The target is a PD-(D/E)XK endonuclease-like domain-containing protein: MIQFDEKSHTYTLDGVELPSVTHICRFLAYDYKSDKPWLAETAARRGTAVHEACALIDYGETPEETPEIAGYLKAYRRFLKDYRPDWELIEHPMGNLEFGYAGTLDRYGTLYDGRSCILDIKTGQLHGPSLRAQLTAYQELMPPWHSTPDYLYALKLSKDGTYELTEVRYDLELLKICLFMNQAVERKNHA

The starting binder is a 119-residue nanobody: QVQLQESGGGLVQAGGSLRLSCAASGFTFKLNIMGWYRQAPGKEREFVAWINPRGGLLYADSVKGRFTISRDNAKNTVYLQMNSLKPEDTAVYYCARVRHIRGVRADYWGQGTQVTVSS

The two are predicted to dock like this:
């Protein structure tokens, strides 16, 4: 059984610790440090709060809305009204011992017209290669009894209450490059 | 107020069957994951099964093939059909509401129903 320990930020599957999707894809993430490092920490906390509140909305609750996240939740509610998703999986942890990684899927389900999708909620700047690798990684973790999703989406929420739904291309070669680089780095770190 | 009420527990011989029910109220049942957990004397509460709103299932390895979770959204009820019961299945069985928010969380529990499997 897959387990996520929030305190240590680690995934364990059947007693084996696995790196996260975001960790294996880190080589594609633009991790720019500026003269304002507190902006990155503030953005991360806001993103976490937005993800939690969106999940509560999907569970039929009314989350507490601080001024910091209210615009993002307005964006999410607008998306829900426009696309009327029927979510099968929400914040679902998954892992695979053969592939050697784990992650938490934001959303899997169907939209108003019956198309199925994996959907990743974003509150920050989008980076195309990173999105392709991440969403491909989530698709590869889907259990074999689930249908291949028709689409991979990034749902960008903005503080002004707007959203952008962007189709993301499945890119297995890019994911394989990330996995190879991660394995190479980890072997050197342990050797 | 969230309320979960289990029923259907009892004494049964090894190899027998029981069906547990859990009536839920106070929340939007059809949108939430429901689960069964159990706690044997002197042990920690452990996961048994989950069912998501669309009927997707997950089972603990120790009960796969013997237990079946199901739900009836019209009746706000989740069920656990337990077949081929073993003495090691003896425990208090708890119905839970489960949410996946920053990990897996069972945030409300029923009072539990005793299942005793004799040899």
């Amino acid at each position: 059984m897959i387990q996520f320990d929030e305190k240590s930020h680690t995934y364990t599957l059947d007693g084996v610790e696995l790196p996260s999707v975001t960790h294996i894809c880190r080589f594609l993430a633009y991790d720019y440090k500026s003269d304002k490092p507190w902006l990155a920490e503030t953005a991360a906390r806001r993103g976490t709060a937005v993800h939690e509140a969106c999940a509560l909305i999907d569970y039929g609750e009314t989350p507490e809305e601080t001024p910091e996240i209210a615009g993002y939740l307005k964006a999410y509610r607008r998306f829900l009204k426009d696309y009327r998703p029927d979510w099968e999986l929400i914040e679902h942890p998954m892992g695979n011992l053969e592939f050697g990684y784990a992650g938490t899927l934001d959303r899997y389900g169907t939209l108003y017209d019956g198309r199925s999708c994996i959907l990743d909620i974003k509150t920050g700047q989008l980076h195309g290669p990173s999105l392709r690798a991440q969403l491909t990684a989530y698709q590869e973790l889907m259990p074999p009894w689930h249908s291949t999703p028709d689409y991979l989406y990034a749902l960008k929420l903005s503080k002004d209450g707007t959203y952008e739904l962007t189709e993301v291309r499945y890119d297995l070669e890019l994911l394989k490059i990330c996995l190879f680089m991660n394995q190479a780095v980890e072997r050197k770190n342990h050797a | 107020q969230v309320q979960l009420q289990e029923s259907g527990g009892g004494l049964v011989q090894a190899g027998g069957s029981l069906r547990l029910s859990c009536a839920a109220s106070g929340f939007t049942f059809k949108l939430n994951i429901m689960g069964w957990y159990r706690q044997a004397p002197g042990k920690e509460r452990e996961f048994v099964a989950w069912i998501n709103p669309r009927g997707g299932l997950l089972y603990a390895d120790s009960v796969k093939g013997r237990f079946t979770i199901s739900r009836d959204n019209a009746k706000n009820t989740v069920y656990l059909q337990m077949n081929s019961l073993k003495p090691e299945d003896t425990a208090v069985y708890y119905c839970a509401r489960v949410r996946h928010i920053r990990g897996v969380r069972a945030d409300y529990w029923g009072q539990g129903t005793q299942v005793t499997v004799s040899s």

Numbering runs sequentially along each chain and follows no antibody scheme. The site on the target combines a helical face, carrying E52, A55, L56 and Y59, with a neighboring stretch from D86 to H92. Target Y59 meets both CDR1 and CDR3 of the binder, while the acidic target residues E6, E61 and D86 pair with binder arginines.

Every structure and outcome here is computed, and none is measured. Each design is built on and compared with the reference, the best design so far, which is initially the starting binder. Changes always refer to the binder.

Binder H100, in CDR3, rests against target E91 and H92 and hydrogen-bonds through its backbone to Y59. Is binding gained or reduced with H100I?

Prediction: Reduced, and the change is dropped. The variant has no reliable placement on the target. A branched, nonpolar side chain may suit this polar spot less well than a flat histidine ring.

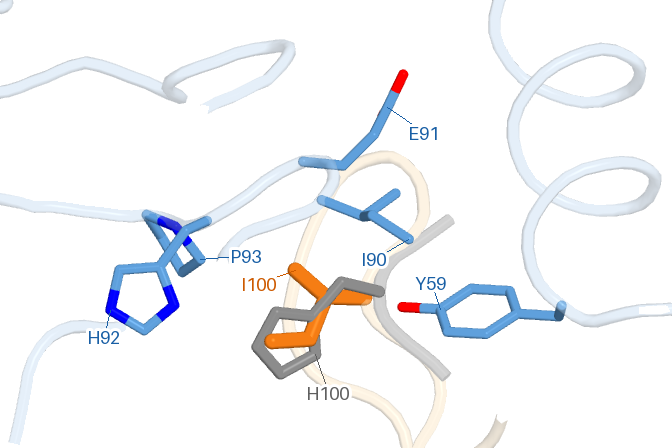
H100I near target Y59, E91 and H92, with the old side chain in gray, the new one in orange and target residues in blue. Dashes in these pictures mark polar contacts in a single prediction; the discussion ignores those that don't recur across predictions.

Binder R54, in CDR2, forms a salt bridge with target D86, bonds to its backbone and touches E88. Is it true that R54N/H100R, which also replaces the histidine beside target E91 and H92, would leave binding unaffected?

Prediction: No, binding would drop sharply, so the reference stays. The modelled complex is uncertain. Asparagine cannot keep the salt bridge, and arginine may fit poorly at position 100, but either change could be responsible.

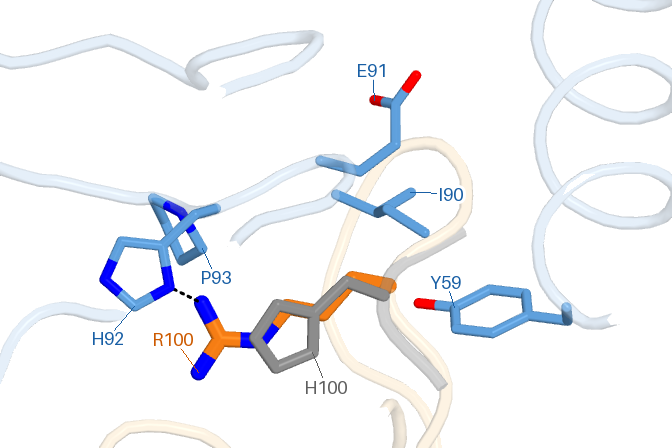
H100R beside target Y59, E91 and H92.

Binder P53, in CDR2, makes no consistent contact with the target. Does the P53R variant bind more tightly or more loosely than the reference?

Prediction: Much more tightly, and it becomes the reference. R53 hydrogen-bonds to the backbones of target D58 and W87 and lies against I90. Its length and hydrogen-bond donors probably let it link the helix and strand sides of the site. Elsewhere, binder R102 gains contact with target E52, while binder N52 loses a bond to the target E88 backbone and binder R105 its salt bridge to target E6.

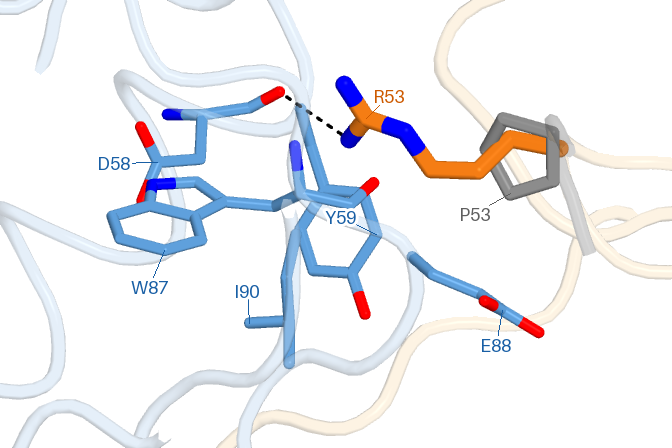
P53R among target D58, W87 and I90.

Binder T28, in CDR1, only grazes target Y59 and G60. Binder R102, in CDR3, pairs with target E6, touches E52 and bonds through its backbone to E91. Would T28H/R102Y bind more weakly than the reference, or more strongly?

Prediction: More weakly, most likely, and neither change is kept. H28 bonds to the target G60 backbone, but Y102 merely brushes target E6, E52 and L56. Binder R97 also loses its salt bridge to target E61. Removing a positive charge from an acidic patch is a plausible cause, though the pair does not isolate it.

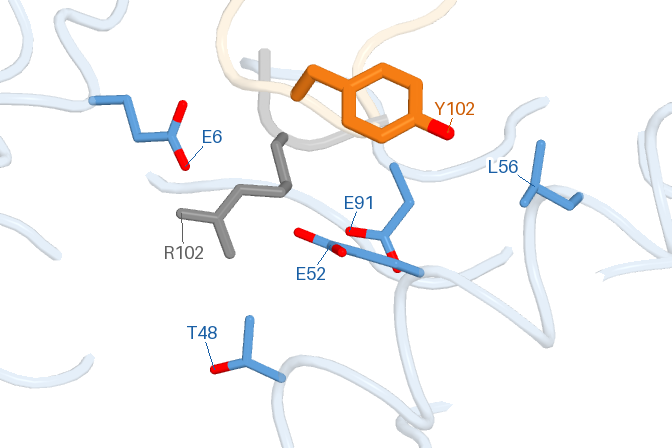
R102Y near target E6, E52, L56 and E91.

Binder I101, in CDR3, nestles among target E52, A55, L56 and Y59, whereas binder T28 sits at the rim by target Y59 and G60. Consider T28R/I101P. Does it raise, lower or preserve binding?

Prediction: Lowers it greatly, and the reference stands. No dependable binding arrangement emerges. Proline would offer the helix less nonpolar surface and could distort the loop, although R28 may contribute too.

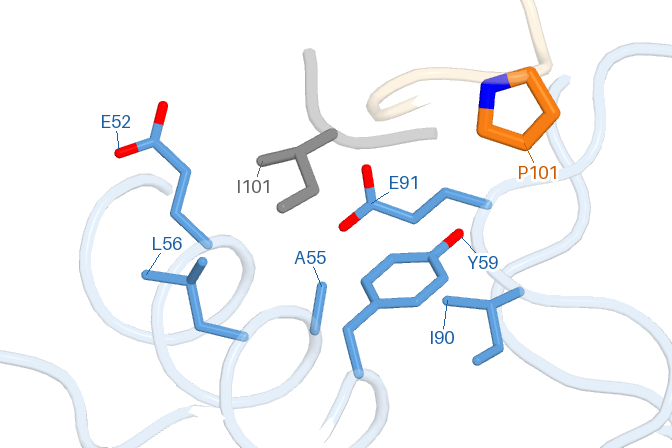
I101P, overlaid on the earlier design's pose, with target E52, A55, L56 and Y59.

Binder W50, in CDR2, has no lasting contact with the target. Will the target be bound less tightly after W50K?

Prediction: Yes, far less tightly, so this design is set aside. The variant cannot be placed with confidence, and direct contacts do not explain the loss. The effect may be indirect, depending on the binder residues that surround position 50.

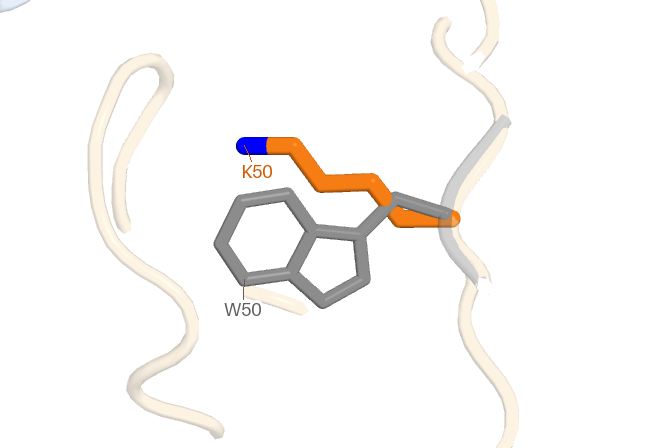
W50K, overlaid on the earlier design's pose, with no target residue close enough to draw.

Binder N32, in CDR1, leans on target Y59 and hydrogen-bonds to its backbone, while binder R102 pairs with target E6. Is binding gained or reduced with N32Y/R102V?

Prediction: Greatly reduced, and both changes are discarded. The binder's position becomes uncertain. Tyrosine may be too bulky for the asparagine's place, and valine cannot form a salt bridge, but their shares in the loss are unknown.

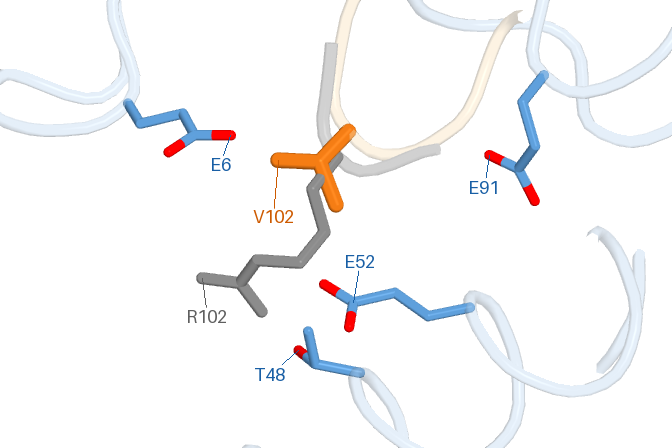
R102V beside target E6, T48, E52 and E91.

Neither binder L57, in CDR2, nor A106, in CDR3, touches the target consistently. Is it true that L57T/A106V would leave binding unaffected?

Prediction: No, binding would rise, and both changes join P53R in the reference. The new side chains also stay off the target, but binder R105 regains its salt bridge with target E6. One or both may adjust how the loops sit.

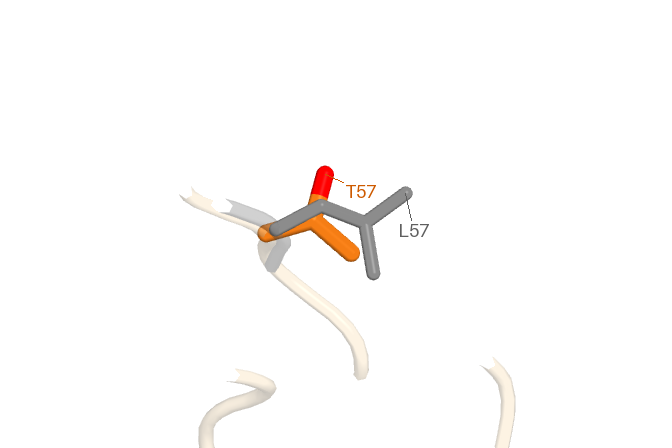
L57T, with no target residue near enough to show.

Binder L31, in CDR1, lies against target Y59, and binder L58, in CDR2, has no regular partner on the target. Does L31I/L58Y bind more tightly or more loosely than the reference?

Prediction: Much more loosely, so the pair is left behind. I31 still touches target Y59, and Y58 adds contact with target H92 and a hydrogen bond to H146. However, binder N32 loses both its bond and its packing with target Y59, which may outweigh those additions.

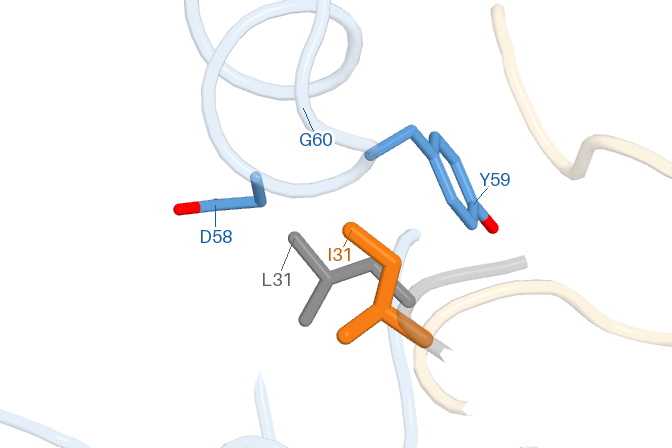
L31I next to target D58, Y59 and G60.

Binder I33, in CDR1, also touches target Y59 in the reference. Would the I33M variant bind more weakly, or more strongly?

Prediction: Probably neither; it is roughly equal, and I33 stays. M33 has no stable target contact, and binder H100 takes over from V104 in touching target P93. The contact at position 33 seems to contribute little.

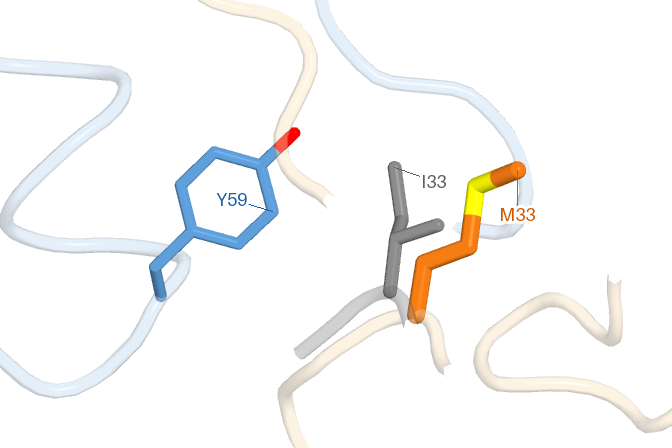
I33M near target Y59.

Binder N32 bonds to the backbone of target Y59, and binder R53 to the backbones of target D58 and W87. Consider N32W/R53F. Does it raise, lower or preserve binding?

Prediction: Lowers it severely, leaving the reference as it is. The model settles on no convincing complex. Phenylalanine cannot donate arginine's hydrogen bonds, and tryptophan is much larger than asparagine, so both attachments to the target backbone may be lost together.

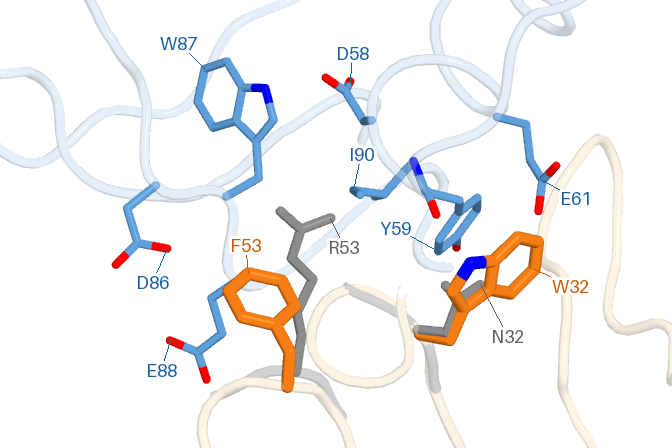
N32W/R53F, overlaid on the earlier design's pose, with target D58, Y59, W87 and I90.

Binder N52, in CDR2, skims target E88 and L89, while binder I101 sits among target E52, A55, L56 and Y59. Will the target be bound less tightly after N52K/I101Y?

Prediction: Yes, far less tightly, and neither change is retained. K52 touches target L89, while Y101 meets target E52 and E91 but gives up packing with A55, L56 and Y59. Binder R53 also loses its bond to target W87. Tyrosine may fit the nonpolar patch poorly, though the lysine could share the blame.

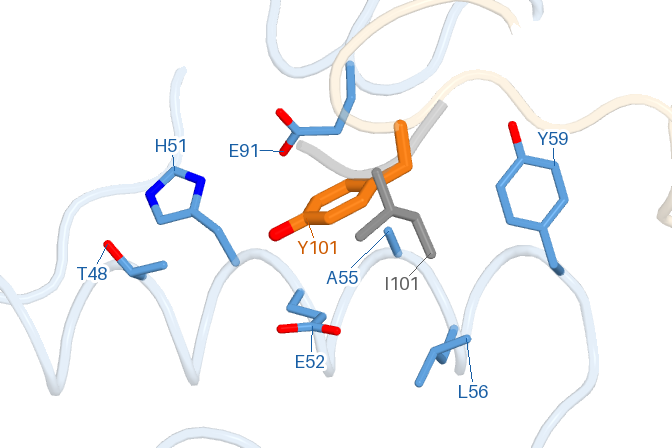
I101Y among target E52, A55, L56, Y59 and E91.

Binder R105, in CDR3, forms a salt bridge with target E6, and binder W50 still makes no persistent target contact. Is binding gained or reduced with W50K/R105Y?

Prediction: Gained, and this design becomes the reference. Neither new residue holds a target contact, but binder H100 adds a hydrogen bond to the target E91 backbone. Since W50K alone fares badly in an earlier reference, its effect appears to depend on context. R105Y, the intervening L57T/A106V or both may accommodate it, and the contacts do not settle which.

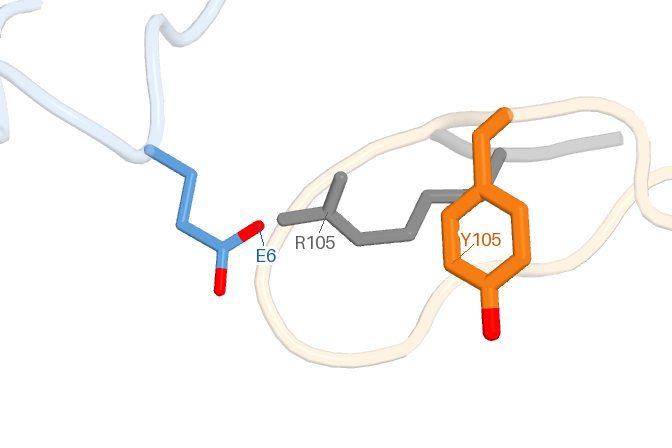
R105Y near target E6.

Binder R102 now forms salt bridges with target E6 and E52, touches T48 and bonds through its backbone to E91. Binder L31 rests on target Y59. Is it true that L31W/R102K would leave binding unaffected?

Prediction: No, binding would drop steeply, so the reference holds. W31 touches target Y59 and G60. K102 keeps both salt bridges but loses target T48 and E91, and binder N52 loses a bond to target E88. Charge alone may be insufficient at position 102, or tryptophan may disturb the fit of CDR1.

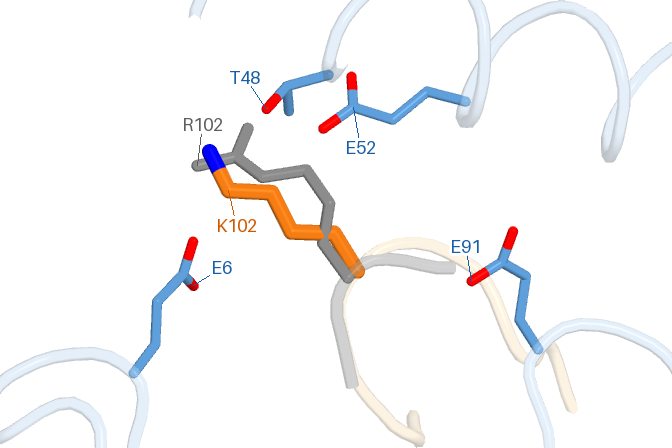
R102K among target E6, T48, E52 and E91.

Binder N32 continues to lie against target Y59 and bond to its backbone. Does the N32I variant bind more tightly or more loosely than the reference?

Prediction: Far more loosely, and N32 is kept. No trustworthy placement is found. Isoleucine is similar in size but has no side-chain hydrogen-bonding group, so this single change suggests that the bond matters, in keeping with the designs containing N32Y and N32W.

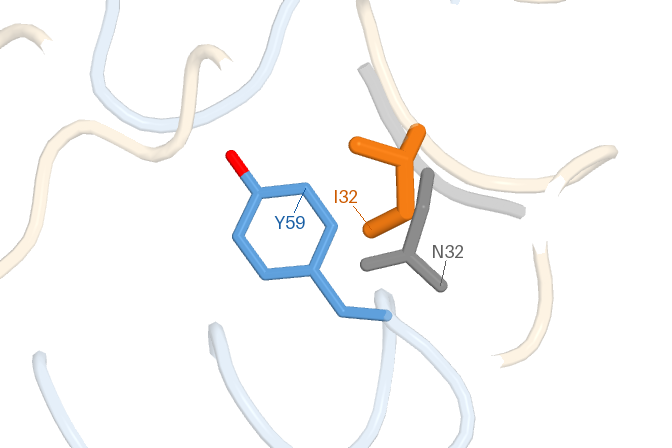
N32I beside target Y59.

In the reference, binder N52 hydrogen-bonds to target E88. Would the N52Q variant bind more weakly, or more strongly?

Prediction: Probably neither; it binds about as well, and N52 remains. The longer glutamine trades that bond for contact with target L89. Binder H100 gains a bond to the target I90 backbone, while binder R53 stops packing against target W87. These exchanges may cancel out.

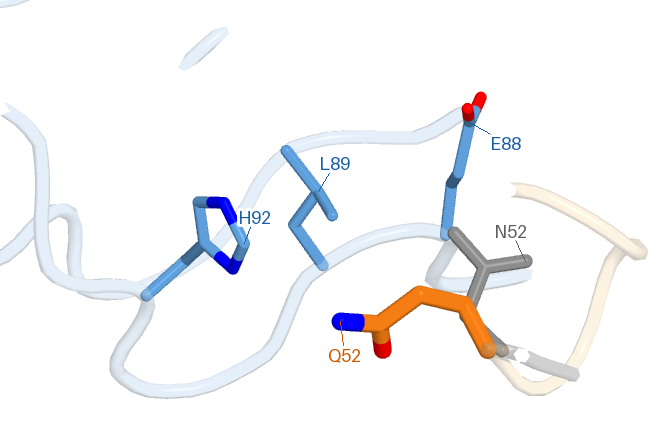
N52Q near target E88, L89 and H92.

Binder R99, in CDR3, lies along target Y59 and forms a salt bridge with E61. Consider R99N. Does it raise, lower or preserve binding?

Prediction: Lowers it greatly, and the change is dropped. N99 keeps neither contact, and binder H100 loses its backbone bond to target Y59. Asparagine probably lacks both the reach and the charge to anchor this part of the loop.

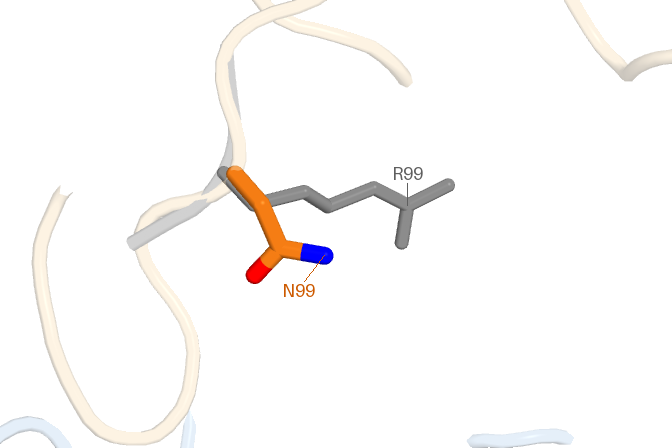
R99N, with the old binder overlaid on the new pose and no target residue close enough to draw.

The best design overall carries W50K/P53R/L57T/R105Y/A106V. It has a confidently modelled interface and is predicted to bind far better than the start. Its sequence is: QVQLQESGGGLVQAGGSLRLSCAASGFTFKLNIMGWYRQAPGKEREFVAKINRRGGTLYADSVKGRFTISRDNAKNTVYLQMNSLKPEDTAVYYCARVRHIRGVYVDYWGQGTQVTVSS

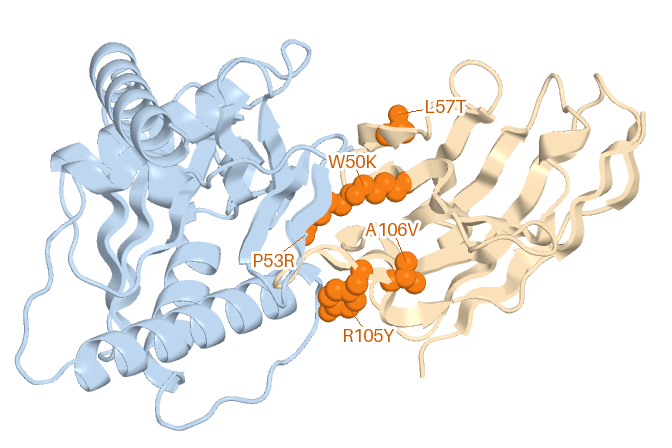
The whole final complex, with the target in pale blue, the binder in pale orange and side chains that differ from the start as orange spheres.

The predictions favor a binder that surrounds target Y59 and meets the nearby acids with arginines. Single changes give the clearest support to four binder residues: a small hydrogen-bonding asparagine at 32, an arginine at 53 reaching the backbones of target D58 and W87, an arginine at 99 spanning target Y59 and E61, and a histidine at 100 against target E91 and H92. Paired changes suggest, less firmly, keeping binder L31 and I101 as aliphatic contacts on the helix, binder R54 for target D86, and binder R102 for target E6 and E52.

Binder position 33 tolerates methionine and position 52 glutamine. L57T/A106V and W50K/R105Y are favored as pairs, apparently through indirect effects, so their members should not be assumed to help separately. The predictions disfavor designs that put bulky or nonpolar residues at 32, put proline or tyrosine at 101, or remove the arginines at 53, 54, 99 or 102, even when new contacts appear elsewhere.